Student: The target is a DUF695 domain-containing protein from Kingella: MRQKYPFFYLSTQTRDIRISVEPDRSPLDYFALEDIVARLYENGEDFVVLGYIPSAKYAQNHHYIQTTLEDDGNPQSRYLLETRIWEQNGDFKHYRTFAEFRPLMAEFKRFAELKTPTDLTQWEDVTAEFAD

The starting binder is a nanobody: DVQLQESGGGSVQAGGSLTLSCTASGLVYGFLFMGWYRQAPGKERELIATIIGQTISVYKDSVQGRFIITRDNTGDNTKSTVTLQMNRLKPEDTAVYYCNTYVARKHSETWGQGTRVTVSS

Predicted complex (target, then binder):
Amino acid sequence: MRQKYPFFYLSTQTRDIRISVEPDRSPLDYFALEDIVARLYENGEDFVVLGYIPSAKYAQNHHYIQTTLEDDGNPQSRYLLETRIWEQNGDFKHYRTFAEFRPLMAEFKRFAELKTPTDLTQWEDVTAEFAD
Amino acid sequence: DVQLQESGGGSVQAGGSLTLSCTASGLVYGFLFMGWYRQAPGKERELIATIIGQTISVYKDSVQGRFIITRDNTGDNTKSTVTLQMNRLKPEDTAVYYCNTYVARKHSETWGQGTRVTVSS
């Protein structure tokens, strides 16, 4: 019963999906990911988290990206987008921004390709809000 | 506020089994991570097992295949119980085991008081 690494996980209020990364790649079906995020409104889900776990050592200290329904009263801003980024020194940074659906999905795609977000200088650094 | 209630633990001979339980209450949206750390005397606290969401379990290599973490799937997002079944225990598993829960949307992390496990040779 040995866990296979690395893997992505997708977690919502009601669903968990473990996605093993094969050595020769294609880790995610982007159409399925888009469908899950798009249905967030229809299903009353509170969040979607996409995380990457390269080994058991990093289970708590791993990169992830997440989105939630925005409750800011602005009908043009639909999604709150957050990411936690592991730094080489073992510390984390946590960033937050607002996004429309297409830019949001572009950032999820970048994460699935193990790329950094498009332009973190436009995101709010909210690291201080976390206890750990 | 999230509150944790731990149970289980105690002393056992090498090769034996123990079950730890942790019930989190006060959750509004449910948890993102829930699991156990342990700390042996003179060592740093280490993560040994976590459930992400409802069903995705992750284990430290040294306990993989011996420990089983499960979550109660009642569908109640205000209370959750996670169980750690520890099999084929070894003296090196002797430690204080801490339940931990993290609710990402609330930026909330809660620790249990710790449960002592002693494995004699």

Tutor: All structures and outcomes here are computed predictions, not measurements.

Student: The first variant combines I52H and H107Y. The binder's Ile52, in CDR2, rests on target Tyr9, and its His107, in CDR3, on target Phe130. Is this variant predicted to strengthen or weaken binding?

Tutor: Predicted to weaken it greatly. The nanobody has no reliable placement, so its new contacts are unknown. Polar histidine may suit the Tyr9 ring less than isoleucine does, but either replacement could be responsible. The starting design remains the parent sequence.

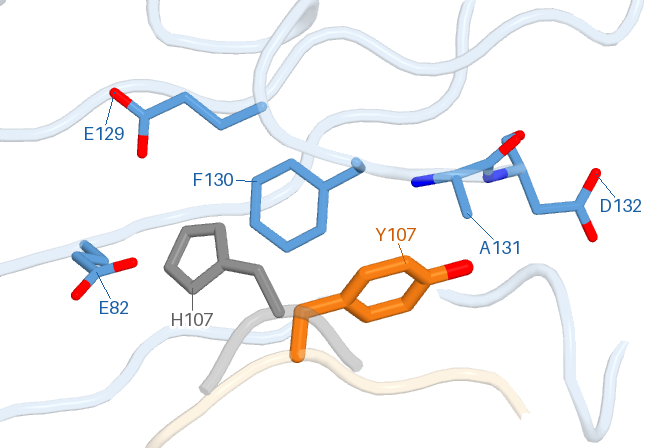
H107Y overlaid on the parent pose, with the old side chain gray, the new one orange, and target residues including Glu82, Glu129 and Phe130 blue. The close-ups each come from a single predicted structure, whose polar contacts are dashed; the discussion ignores those that don't recur across predictions.

Student: In CDR2, Tyr59 grazes target Gln3, Tyr5 and Ala56, while Ala104 in CDR3 just reaches target Gln66. Could Y59R with A104D weaken the interaction?

Tutor: Yes, it is expected to weaken it severely, and both are dropped. No dependable complex emerges, and such light original contacts do not explain the loss.

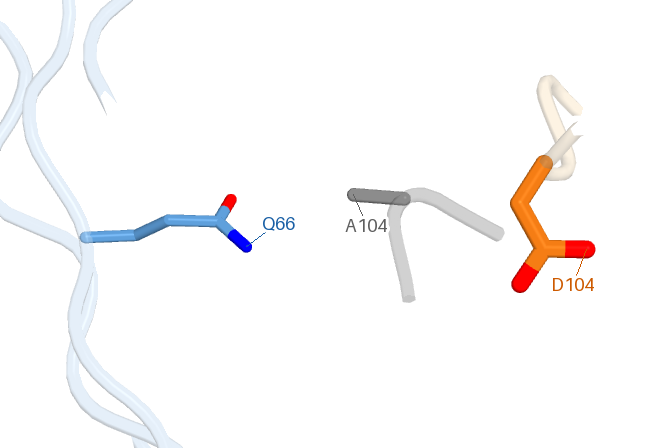
A104D overlaid on the parent pose beside target Gln66.

Student: Ile56 in CDR2 lies against target Tyr9 and Asp16, and Arg105 in CDR3 brushes target Asp46. In which direction do I56R and R105T push binding?

Tutor: Sharply downward in the prediction, with no clear docking, so the parent sequence stays. Arginine might seem a good partner for Asp16, but it could sacrifice nonpolar packing on Tyr9.

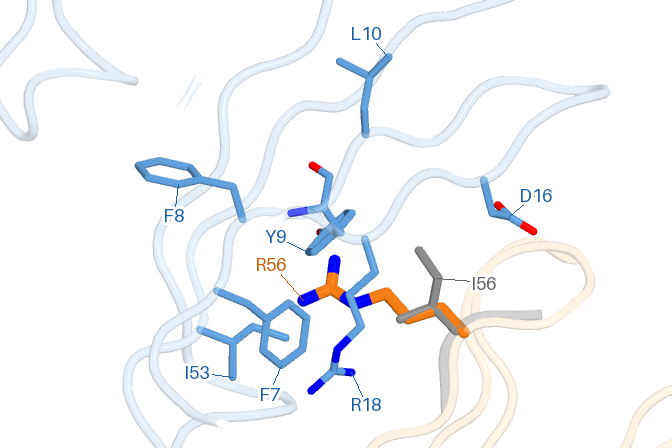
I56R overlaid on the parent pose near target Phe7, Tyr9, Asp16 and Arg18.

Student: Could I52M with Y59G give a tighter hold? These change the binder's contact with target Tyr9 and its light touch around target Tyr5.

Tutor: No, the predicted hold is much looser and the placement uncertain, so neither is kept. Methionine is hydrophobic but more flexible than isoleucine, and glycine frees the backbone, so CDR2 may lose its shape.

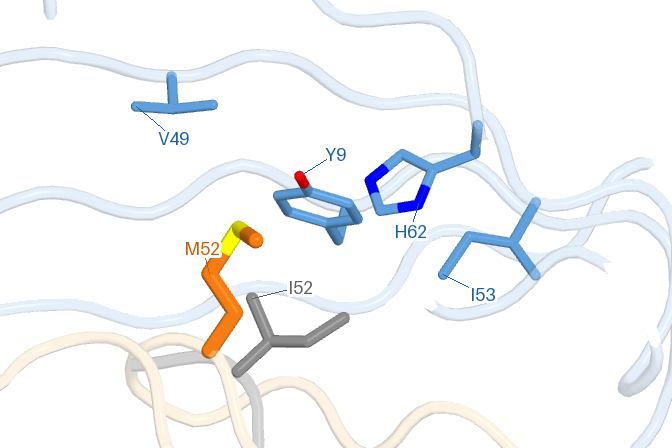
I52M overlaid on the parent pose among target Tyr9, Val49, Ile53 and His62.

Student: Tyr102 in CDR3 hydrogen-bonds to target Arg84 and leans on Phe130. Could you help me understand how Y102R, together with I52V beside target Tyr9, affects recognition?

Tutor: Predicted recognition suffers badly, and the parent sequence stands. There is no trustworthy arrangement to inspect, but the new arginine could repel Arg84, and valine may be too short to cover Tyr9.

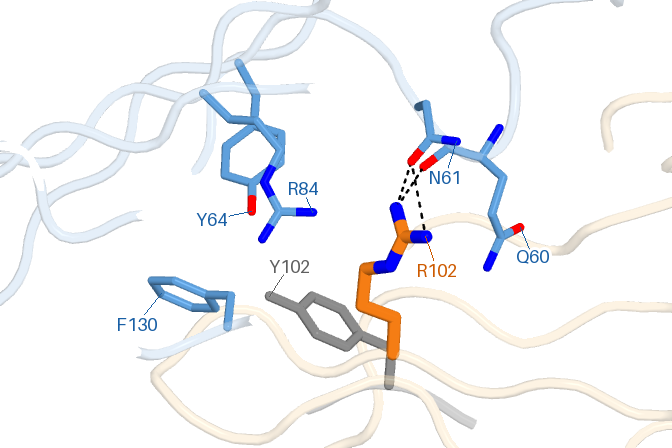
Y102R with target Tyr64, Arg84 and Phe130.

Student: In CDR2, Gly53 skims target Ser11 and Asp16, and Thr55 hydrogen-bonds to that aspartate through both backbone and side chain. Is the G53M, T55V variant predicted to strengthen or weaken binding?

Tutor: Predicted to weaken it greatly, leaving no settled pose, so it is discarded. Valine lacks the hydroxyl that threonine offers Asp16, and methionine may not fit where glycine sits.

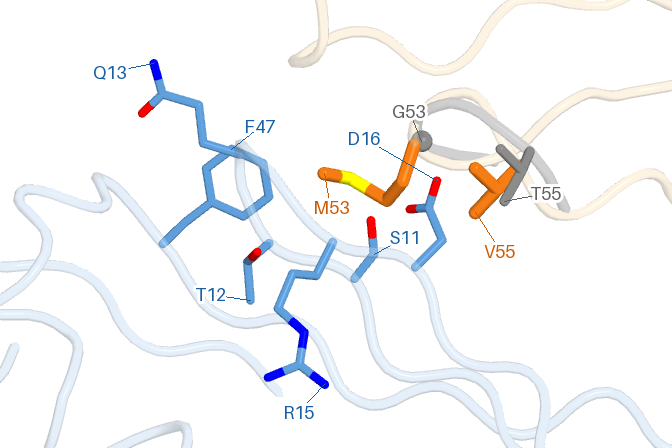
G53M and T55V overlaid on the parent pose near target Ser11, Gln13 and Asp16.

Student: Also in CDR2, Thr50 hydrogen-bonds to target Gln60, and the backbone of Gln54 to target Asp16. Could T50K with Q54Y weaken the interaction?

Tutor: Yes, a large weakening is predicted, and neither carries forward. The geometry is unresolved. A backbone bond can survive a new side chain, so I suspect the long lysine near Gln60, though the pair cannot settle that.

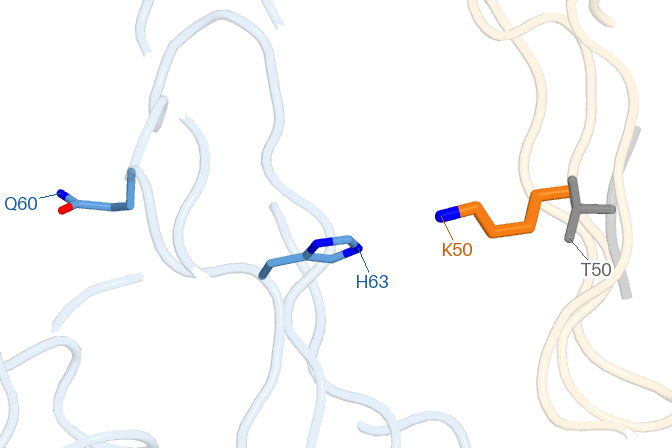
T50K with target Gln60 and His63.

Student: Phe33 in CDR1 sits against target His62. In which direction does F33R push binding when joined by G53R, near target Ser11 and Asp16?

Tutor: Far downward, as computed, so the parent sequence is unchanged. Without a credible pose, I can only infer that one or both bulky, charged side chains are hard to accommodate.

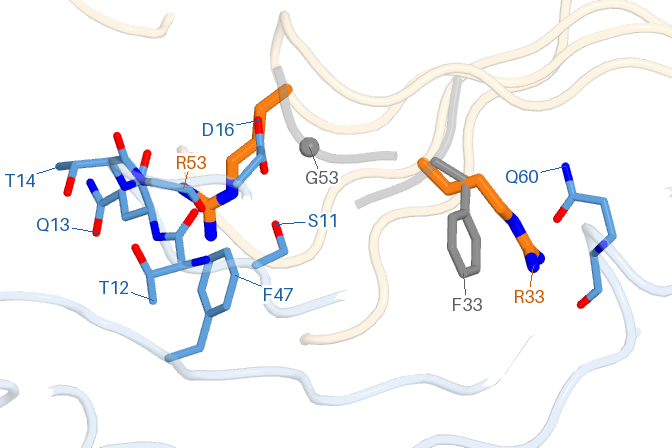
G53R and F33R overlaid on the parent pose near target Ser11, Asp16, Phe47 and Gln60.

Student: Tyr29 in CDR1 rests against target Asp46. Could Y29M give a tighter hold, paired with G53D at the glycine near target Asp16?

Tutor: No, a far looser hold is expected, with no definite placement, and both are left behind. The new aspartate may repel Asp16. Nonpolar, positive and negative replacements of Gly53 all accompany large losses, which suggests limited room, although none comes alone.

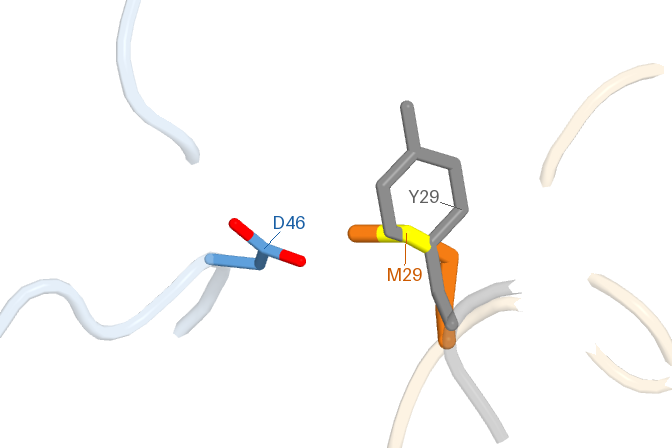
Y29M overlaid on the parent pose beside target Asp46.

Student: Leu32 in CDR1 has no lasting target contact, and binder Tyr59 only brushes target Gln3, Tyr5 and Ala56. I wonder how L32I with Y59S affects recognition.

Tutor: Recognition is predicted to suffer, so we keep the parent sequence. The docking is uncertain and the contacts give little explanation. Perhaps these side chains support the nanobody's own structure.

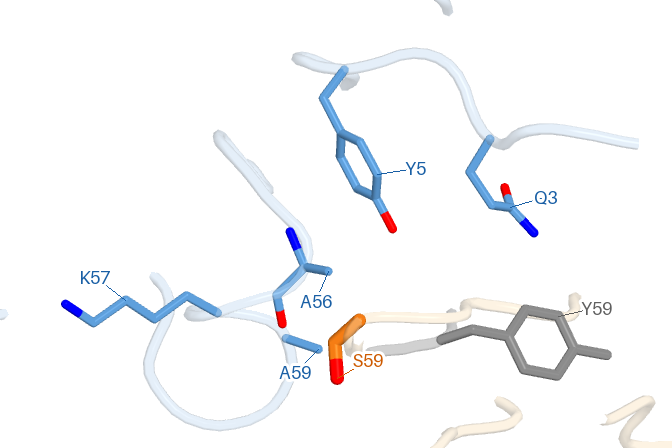
Y59S overlaid on the parent pose near target Gln3, Tyr5 and Ala56.

Student: Val58 in CDR2 nestles against target Tyr5 and Ala59. Is V58T, with Y29S at the contact with target Asp46, predicted to strengthen or weaken binding?

Tutor: Predicted to weaken it, so neither is adopted. New contacts cannot be assigned, but threonine may bring an unwelcome hydroxyl into a nonpolar patch, and serine may fall short of Asp46.

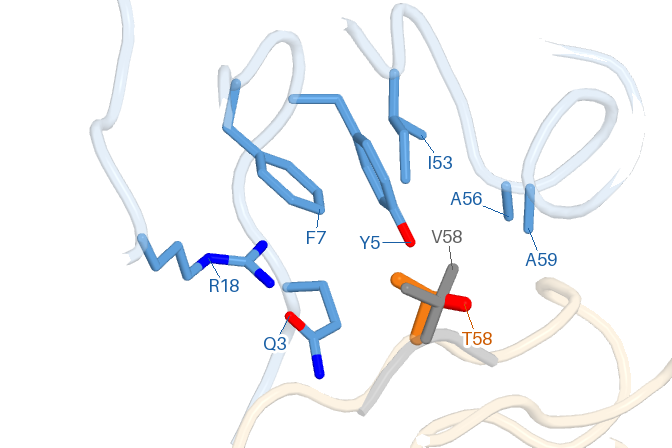
V58T overlaid on the parent pose among target Tyr5, Phe7, Ala56 and Ala59.

Student: Could L32V with I52Y weaken the interaction? Of the two old residues, only the isoleucine has a steady partner, target Tyr9.

Tutor: Yes, the prediction is much weaker binding with no reliable pose, and the variant is set aside. Tyrosine may be too large. Histidine, methionine, valine and tyrosine all fare poorly here, hinting that isoleucine's exact shape matters, though each has a companion replacement.

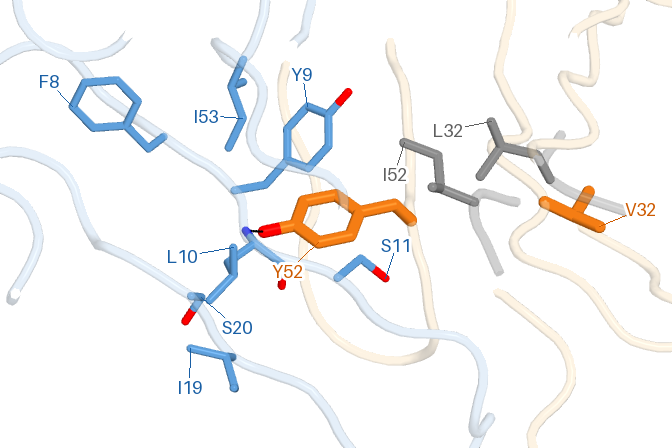
I52Y and L32V with target Phe8, Tyr9, Ser11 and Ile53.

Student: In which direction do Q54R and Y102E push binding? The binder's Gln54 bonds through its backbone to target Asp16, and its Tyr102 meets target Arg84 and Phe130.

Tutor: Upward, by prediction, and this variant becomes the parent sequence. Binder Arg54 keeps the backbone bond, while Glu102 trades the tyrosine's contacts for a salt bridge with target Arg84. Binder Tyr29 loses its packing on target Asp46. Charge pairing is a plausible reason, consistent with the poor showing of Y102R, but Arg54 may contribute too.

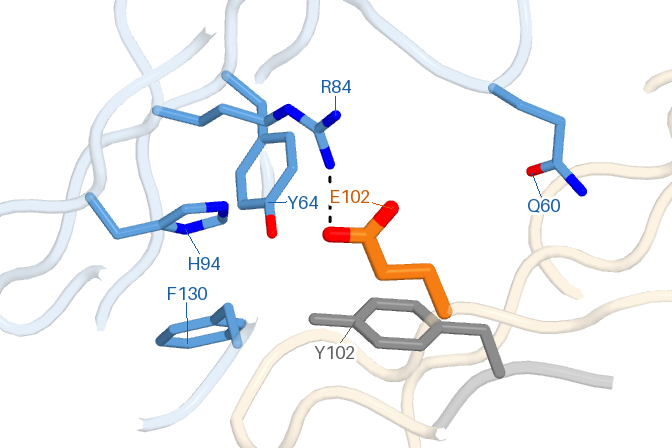
Y102E with target Tyr64, Arg84, His94 and Phe130.

Student: Could R54G with V103S give a tighter hold? Binder Arg54 has that backbone bond to target Asp16, and Val103 in CDR3 has no consistent target contact.

Tutor: No, the modelled hold is looser, so both are rejected. Gly54 preserves the bond and Ser103 finds no steady partner, but binder Ile52 loses a contact with target Ile53. Glycine may make CDR2 too mobile, or valine may help to shape CDR3.

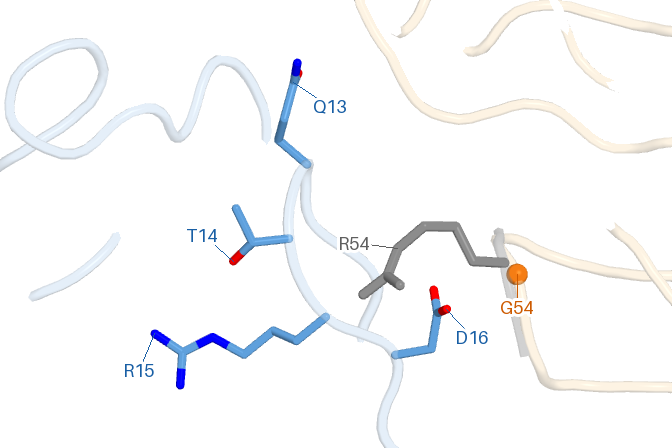
R54G with target Gln13, Thr14, Arg15 and Asp16.

Student: In CDR3, Ala104 grazes target Gln66, and Arg105 now lies against target Thr68. Can you help me understand the effect of A104P with R105M on recognition?

Tutor: Predicted recognition improves greatly, and both join the parent sequence. Pro104 rests on target Tyr64, and Met105 on target Phe47 and Gln66. Binder Asn100 also gains a hydrogen bond to target Gln60, and binder His107 bonds to and packs against target Glu82. Proline may stiffen the loop while both nonpolar side chains cover aromatic surface. That would fit the earlier losses with aspartate and threonine here, though neither replacement is isolated.

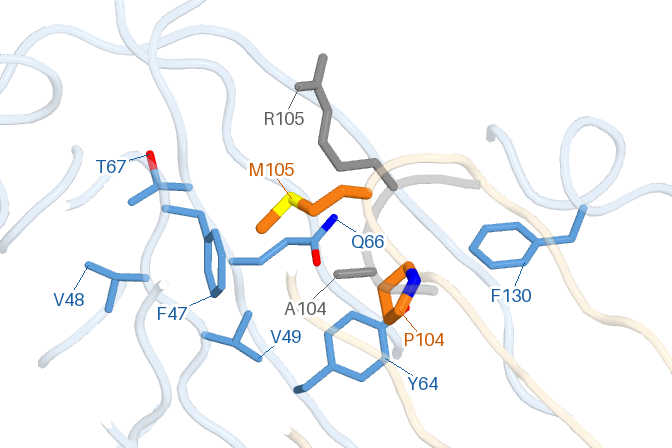
R105M and A104P with target Phe47, Val49, Tyr64 and Gln66.

Student: Gly30 in CDR1 lightly touches target Gln13 and Phe47, and binder Ile56 still lies on target Tyr9 and Asp16. Is the G30Y, I56F variant predicted to strengthen or weaken binding?

Tutor: Predicted to weaken it greatly, so the parent sequence stays. Tyr30 hydrogen-bonds to target Ser11 and presses on Gln13 and Phe47, while Phe56 adds target Ile17 and Arg18 to its partners. But the pose shifts. Despite further new contacts at binder Leu32, Arg54 and Pro104, binder Phe31 loses its packing on target Ser11, Phe47 and Val49. The added rings may pry it out of a better seat.

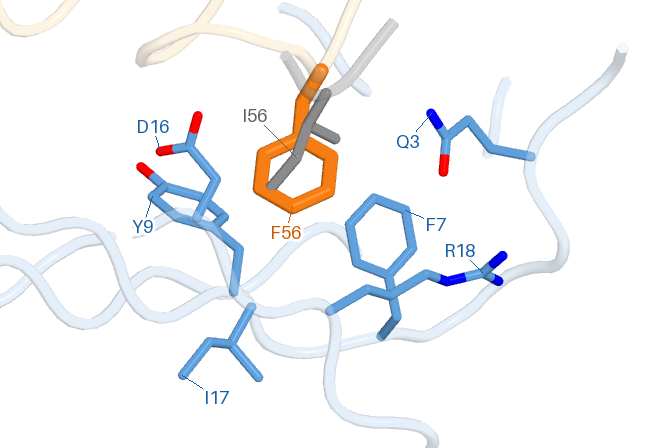
I56F with target Tyr9, Asp16, Ile17 and Arg18.

Student: Binder Phe33 now contacts target His62 and Tyr64. Binder Arg54 hydrogen-bonds to the backbone of target Gln13 and retains its own backbone bond to Asp16. Could F33I with R54W weaken the interaction?

Tutor: Unlikely; it is predicted to strengthen it, and both are kept. Ile33 retains those partners and adds packing and a backbone hydrogen bond to target Gln60. Trp54 keeps the Asp16 bond, lies against target Gln13 and Asp16, and hydrogen-bonds to the backbone of target Thr12. Binder Tyr29 gains a backbone bond to target Gln13 and binder Ile52 reaches target His62, while framework Leu47 loses contact with target Ala59. The smaller isoleucine may allow a closer approach as tryptophan covers more surface, but their shares cannot be separated.

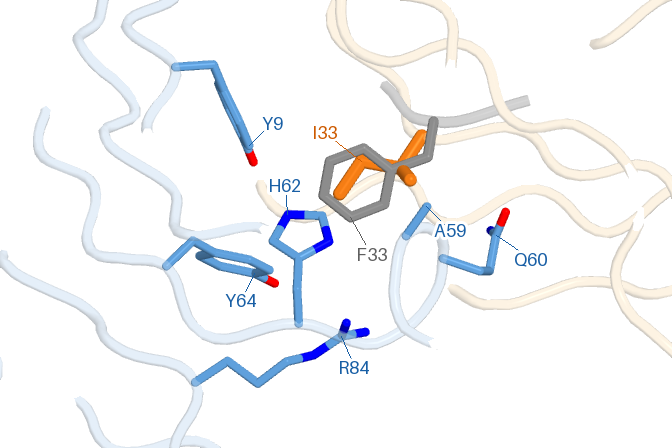
F33I with target Gln60, His62 and Tyr64.

Student: Which design comes out best overall?

Tutor: The one carrying F33I, Q54W, Y102E, A104P and R105M relative to the start. It is predicted to bind far better, with a confidently modelled interface: DVQLQESGGGSVQAGGSLTLSCTASGLVYGFLIMGWYRQAPGKERELIATIIGWTISVYKDSVQGRFIITRDNTGDNTKSTVTLQMNRLKPEDTAVYYCNTEVPMKHSETWGQGTRVTVSS

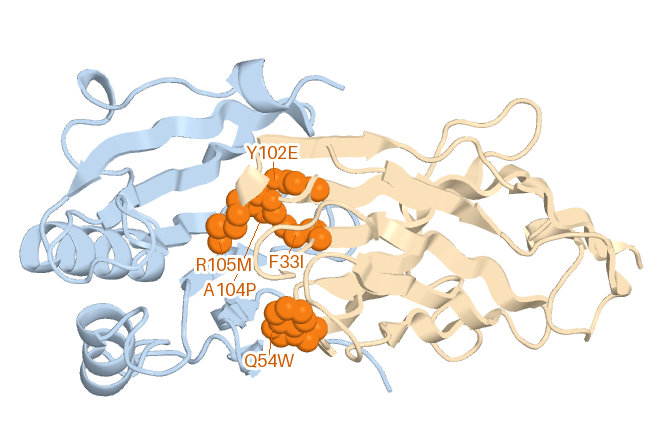
The final complex, with the target pale blue, the binder pale orange and side chains that differ from the start as orange spheres.

Student: What does this target want from a binder?

Tutor: In CDR2, the predictions favor branched nonpolar side chains, Ile52, Ile56 and Val58, over the target's Tyr5, Phe7 and Tyr9. They also favor a small Gly53, a broad Trp54 against target Gln13, and the hydroxyl of Thr55 for target Asp16.

In CDR3, they favor acidic Glu102 facing target Arg84, nonpolar Pro104 and Met105 on target Tyr64 and Phe47, and His107 hydrogen-bonding to target Glu82 and Glu129. In CDR1, aromatic Tyr29 and Phe31 cover target Phe47, while Ile33 fits against target Gln60, His62 and Tyr64.

They disfavor positive charge at binder positions 33, 50, 56 and 102, any side chain at 53, losing Tyr59, and enlarging 30 and 56 together. Because the replacements come in pairs, each single-position preference remains an inference.